The target is a helix-turn-helix (HTH) binding protein from Tsarbombavirus. Its binding site spans helices and loops, mixing basic and acidic side chains with aromatic and other nonpolar surfaces.

Target sequence: MFTMTNKKAAKSTATPKRMKKYRMDKGLTIYDLAKRLGVDHSSICNWENGQKYPRRGNLMALEDVLEASYRELFEDLTPEEIVEIDDRRYKRGQA

The starting design is an 89-residue minibinder with two helices joined by a loop: SEIEEALREFRREQEEDFRDMLESREKSLERFYNFYKAQGYSDEEVKELMEDLEEHHERMVEAFREAQQEDYEDFYKEQLELARRRRNQ

Modelled complex:
Amino acid sequence: MFTMTNKKAAKSTATPKRMKKYRMDKGLTIYDLAKRLGVDHSSICNWENGQKYPRRGNLMALEDVLEASYRELFEDLTPEEIVEIDDRRYKRGQA
Amino acid sequence: SEIEEALREFRREQEEDFRDMLESREKSLERFYNFYKAQGYSDEEVKELMEDLEEHHERMVEAFREAQQEDYEDFYKEQLELARRRRNQ
């Protein structure tokens, strides 16, 4: 029985939004940010992956918490930045 | 009317944001293409990676426009409520 577990990286060519980098740089988990905004954590996931875009009220709250404009927050990460973020998680998992 | 002018200005700003988003999208796609080629992926692998990326971007464009439409509708309601209050004064 073959499972499709954890092959997300091979199929994931998604361009996460820069808000992910801003969140991680501030040391916030997805749950931390969701709690601060009063939204479900799936909303944060969907915004970071570009599956949804926040309405004006949530967008303004994101700008406030992450201290960046919506234009910055919703730019795509570069492929180099994605590799860097993935390397952070890999090294952290080994440390 | 004042409402019509406010709505036109709000929409013009949304169209500018949308144009900027599409330009940013095009630059992002080009950067990923060059990155994949530089990594040594075969032409077939690059084609598949770019097709998946483009599908993802199409959904992001749709999500962006949906949010804009909902914000426009909210703004319209706000303008109608403001006009109602001014008439009642």

All structures and binding outcomes described here are computational predictions, and none comes from an assay. Each variant is made from, and compared with, the best design so far, called the reference.

The first variant, R31Y with E70K, is strongly disfavored by the calculation. The binder adopts a different pose: Arg31 lay against target Thr78, Pro79 and Glu80, whereas Tyr31 meets Lys17, Tyr53 and Phe74. Lys70 loses all the contacts that Glu70 made with target Arg55. Repulsion between lysine and arginine may contribute, but the two replacements cannot be separated.

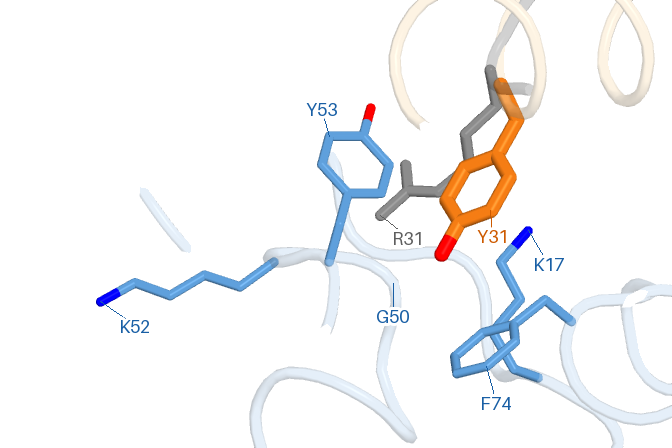
R31Y near target Lys17, Tyr53 and Phe74, with the old binder laid onto the new pose (old side chain gray, new orange, target residues blue). These views use one predicted model apiece and draw its polar contacts as dashes; the text follows the consensus of the predictions, so the two can differ.

The calculation strongly disfavors D20N with F32M. Neutral Asn20 cannot keep the salt bridge to target Arg71, and Met32 retains target Pro79 but not Thr15 or Ile82. Binder Phe35 and His57 also lose contacts. Removing either the charge or the broad aromatic ring could be responsible.

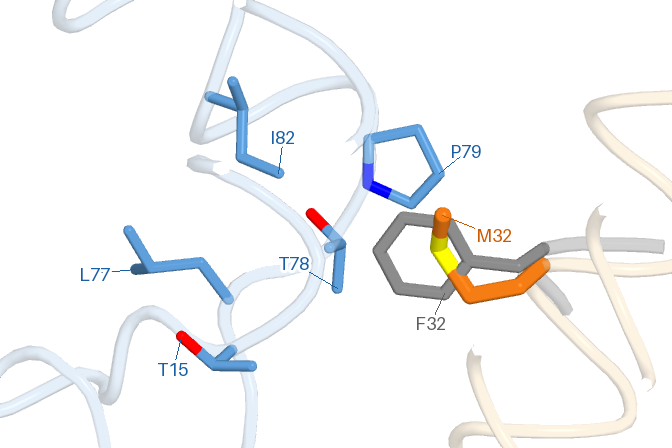
F32M beside target Thr15, Pro79 and Ile82.

D20E with F35M is disfavored. Glu20 preserves the salt bridge to target Arg71, while Met35 touches only Pro79 where Phe35 also covered target Glu80. Reduced packing is a plausible cause, although it is not tested alone.

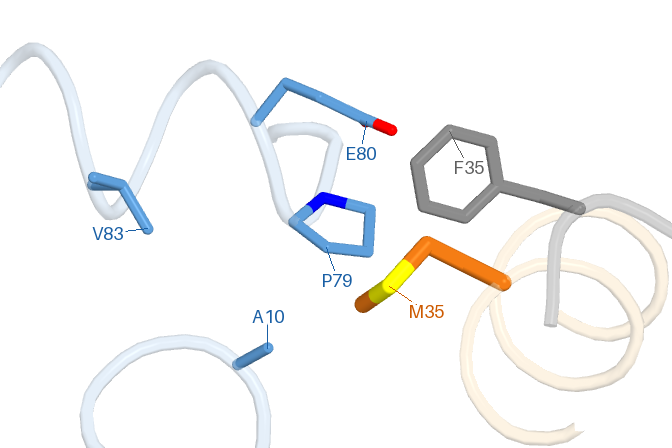
F35M beside target Pro79 and Glu80.

Combining Y36I and D52S gives a strongly disfavored variant. Neither residue at position 36 has a steady target partner, Ser52 gives up only a glancing contact with target Lys11, and binder Leu49 gains packing against target Ala10. These contacts do not explain the result.

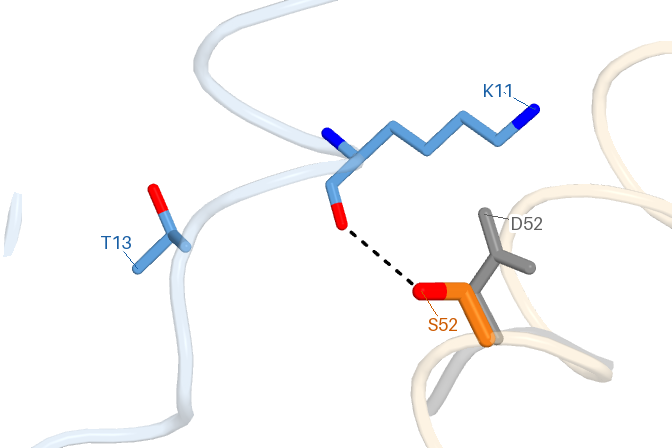
D52S near target Lys11 and Thr13.

The single replacement M21F is favored by the calculation and becomes the reference. Neither side chain at this first-helix position contacts the target consistently, and binder His57 loses its hydrogen bond to target Asp76. The contacts offer no reason for the gain, though the ring might improve packing within the binder.

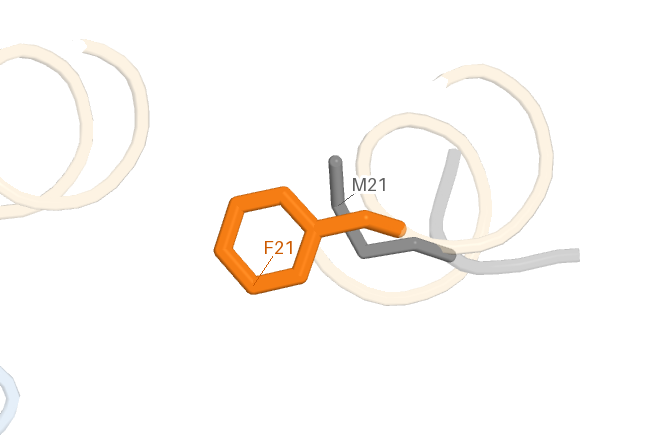
M21F, with no target residue close enough to be drawn.

D17M with E70A is favored, and both replacements are carried forward. Met17 still rests against target Tyr70 but gives up the aspartate's hydrogen bond to it and salt bridge to Arg71. Binder Asp20 and Glu16, respectively, take over those interactions. On the second helix, Ala70 stays against target Arg55, exchanging a salt bridge for a backbone hydrogen bond, and elsewhere binder Phe10 gains contact with target Arg56. Nonpolar side chains may be cheaper to bury here while neighboring acids satisfy the arginines, but neither replacement can be credited alone.

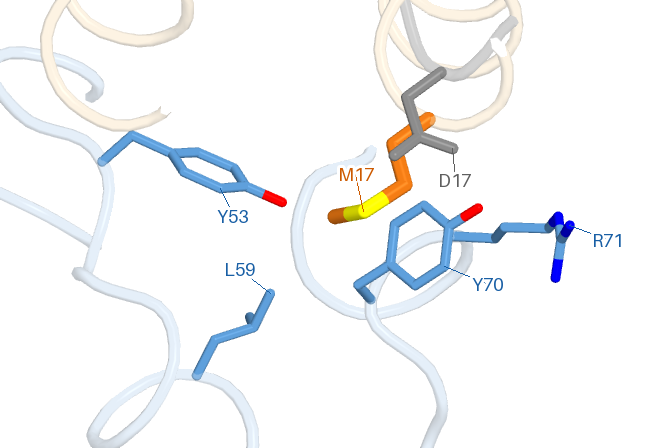
D17M among target Tyr53, Leu59, Tyr70 and Arg71.

A67D is strongly disfavored by the calculation. Ala67 sits against target Tyr53, whereas Asp67 contacts Arg55 without forming a salt bridge. Binder Ala63 and Ala70 lose their packing against target Lys52 and Arg55, although Phe21 reaches Tyr53. A larger, charged side chain probably disturbs the close approach of the second helix.

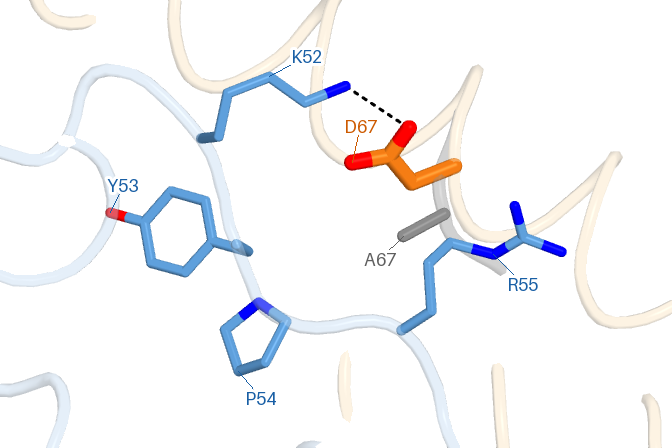
A67D beside target Tyr53 and Arg55.

G40W makes essentially no difference and is not kept. Neither glycine nor tryptophan at this loop position engages the target steadily, so the added ring appears to go unused.

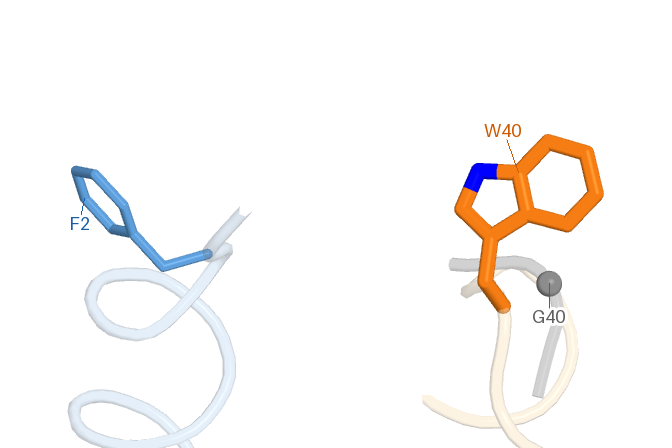
G40W near target Phe2.

The calculation is indifferent to F10W with D20E. Trp10 lies against target Arg56 as phenylalanine did, and Glu20 reproduces the aspartate's contacts with target Tyr70 and Arg71, though binder Glu16 loses its salt bridge. This apparent tolerance of glutamate points toward F35M as the liability in the earlier pairing.

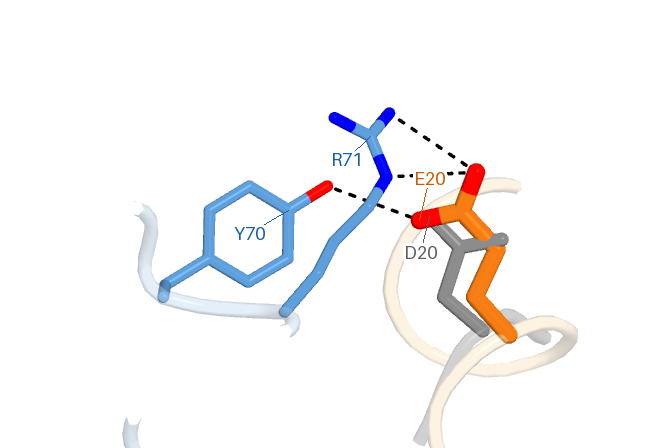
D20E beside target Tyr70 and Arg71.

Q39D is neither favored nor disfavored. Gln39, at the end of the first helix, only grazes target Phe2, and aspartate finds no lasting partner, so little changes at the interface.

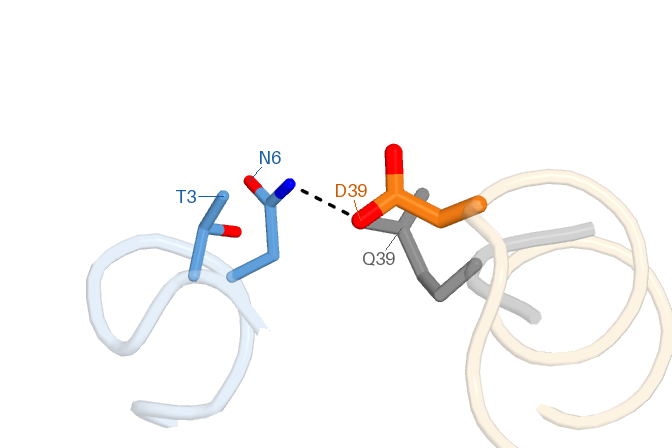
Q39D near target Thr3 and Asn6.

Y41W with H56N comes out level with the reference. Loop residue Tyr41 and second-helix residue His56 make only marginal target contacts; Trp41 makes no steady ones, and Asn56 merely brushes target Ala14. New packing by binder Arg25 and Arg31 along target Asp76, Thr78 and Pro79 brings no net advantage.

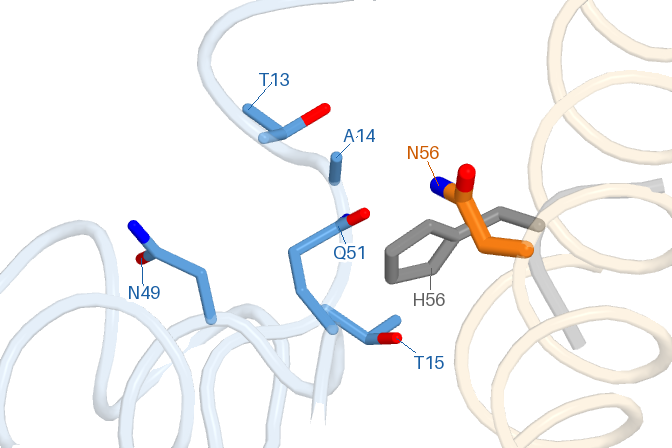
H56N near target Ala14, Thr15 and Asn49.

For E16S with F64M, the outcome is neutral. Ser16 drops the salt bridge to target Arg71, while Met64 keeps the packing against target Tyr53. Binder Leu53, His57 and Met60 gain contacts, and binder Arg25 loses both its salt bridge to target Asp76 and its closeness to the like-charged Lys17. Gains and losses may cancel.

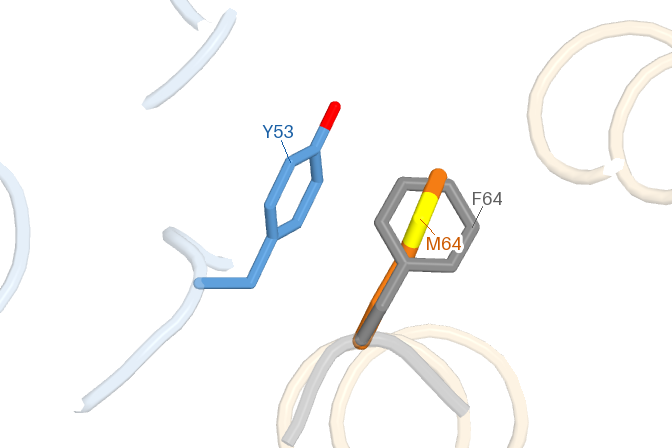
F64M beside target Tyr53.

Y36M with A63L is strongly disfavored. Ala63 fits against target Lys52, but leucine only skims the target loop from Gly50 to Tyr53. Binder Ala67 loses Tyr53, and contacts with target Arg71 thin out, suggesting that the extra bulk holds the helix away. However, both variants that replace Tyr36 fare badly, so that residue may matter despite having no steady target contact.

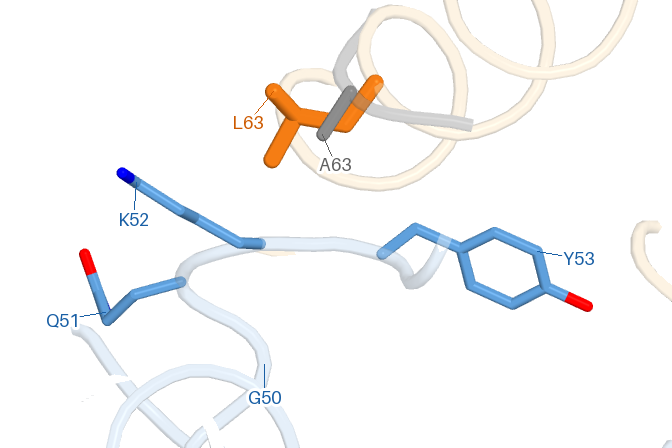
A63L beside target Gly50, Gln51, Lys52 and Tyr53.

The calculation shows no preference between the reference and G40L with D74W. Leu40 has no steady partner, and Trp74 trades a salt bridge to target Arg55 for a faint contact. That bridge may be dispensable because binder Asp71 also pairs with Arg55.

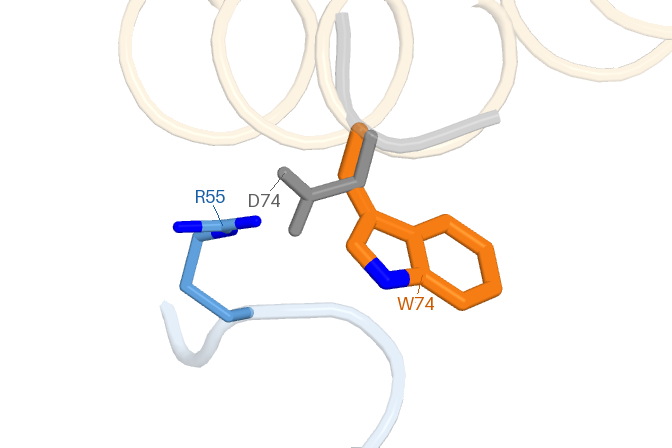
D74W beside target Arg55.

R31I with M60F is favored by the calculation and becomes the new reference. Ile31 settles against target Thr78, which Arg31 only grazed in the preceding reference. Phe60 keeps methionine's contacts with target Lys17 and Gly50 and adds Tyr53, which binder Phe21 now also meets. A fuller aromatic cluster around Tyr53 is a plausible benefit, but either replacement could account for the gain.

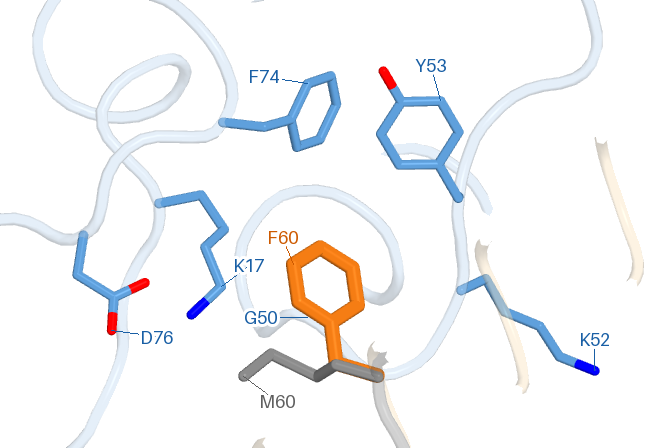
M60F among target Lys17, Gly50, Tyr53 and Phe74.

The calculation disfavors A67Y. Tyrosine keeps target Tyr53 and extends to Pro54 and Arg55, and binder Tyr41 and Leu53 gain contacts. However, binder Phe21 loses Tyr53, and Arg25 loses its hydrogen bond to the backbone of target Phe74. As with aspartate, a residue larger than alanine seems to unsettle the surrounding fit.

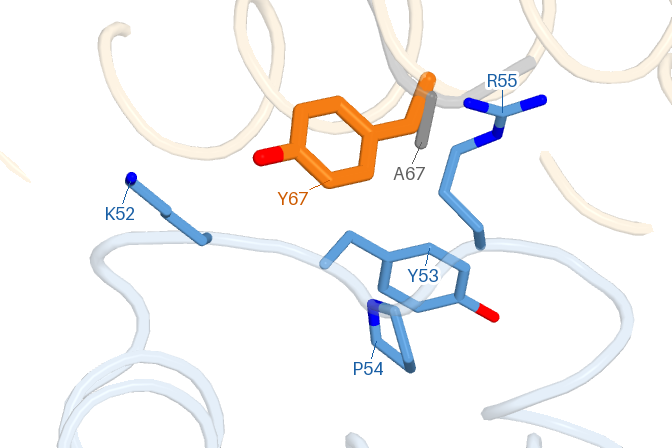
A67Y beside target Tyr53, Pro54 and Arg55.

R25Q with H56Q is on a par with the reference, which is retained. Gln25 avoids the like charge of target Lys17 but forfeits the salt bridge to Asp76 and the hydrogen bond to Phe74. Where His56 lay against target Gly50, Gln56 touches Ala14 and hydrogen bonds to Thr13 and Thr15. These polar exchanges, along with packing shifts elsewhere, apparently balance.

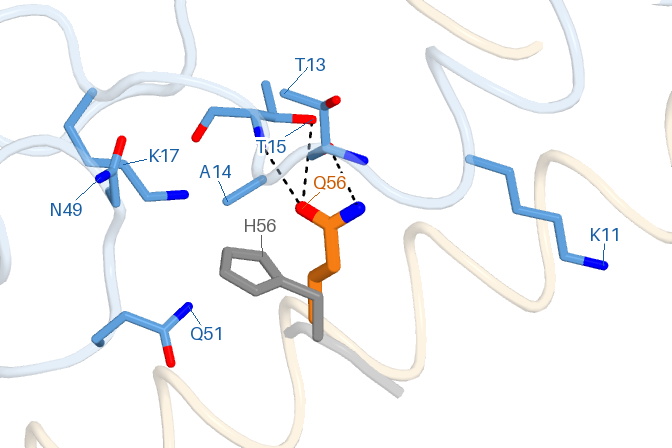
H56Q beside target Thr13, Ala14 and Thr15.

The best design carries D17M, M21F, R31I, M60F and E70A. The calculation strongly favors it over the start, and its interface is predicted with confidence.

Final sequence: SEIEEALREFRREQEEMFRDFLESREKSLEIFYNFYKAQGYSDEEVKELMEDLEEHHERFVEAFREAQQADYEDFYKEQLELARRRRNQ

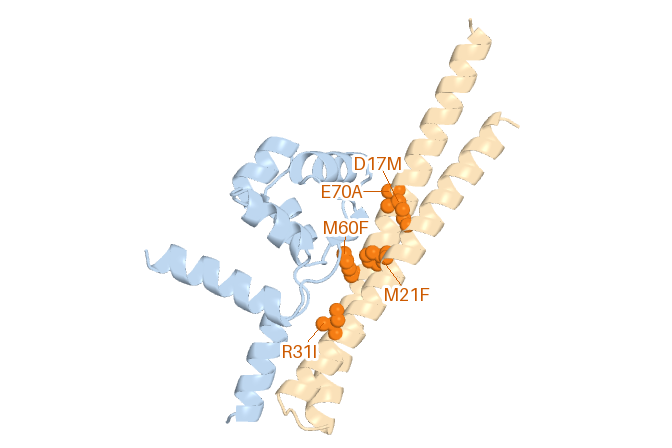
The final complex, with the target pale blue, the binder pale orange and side chains that differ from the start as orange spheres.

Against this target, the predictions favor nonpolar packing around target Tyr53, supplied by binder Phe21, Phe60, Phe64 and Ala67, with methionine apparently tolerated at 64. They favor small residues where the second helix passes target Lys52 to Arg55, most clearly alanine at 67 and, on evidence from paired replacements, at 63 and 70. The preferred design places an acid at 20 against target Arg71, Asp71 against target Arg55, Met17 against target Tyr70 and an aromatic ring at 10 against target Arg56. Binder Ile31, Phe32 and Phe35 cover the target's Thr78, Pro79 and Ile82 patch.

Binder positions 39 to 41 and 56, and the acids at 16 and 74, appear more permissive. The changes to avoid are charge or bulk at 67 and, less certainly because each came with another replacement, leucine at 63, lysine at 70, tyrosine at 31, a neutral residue at 20, and loss of the aromatic rings at 32, 35 and 36.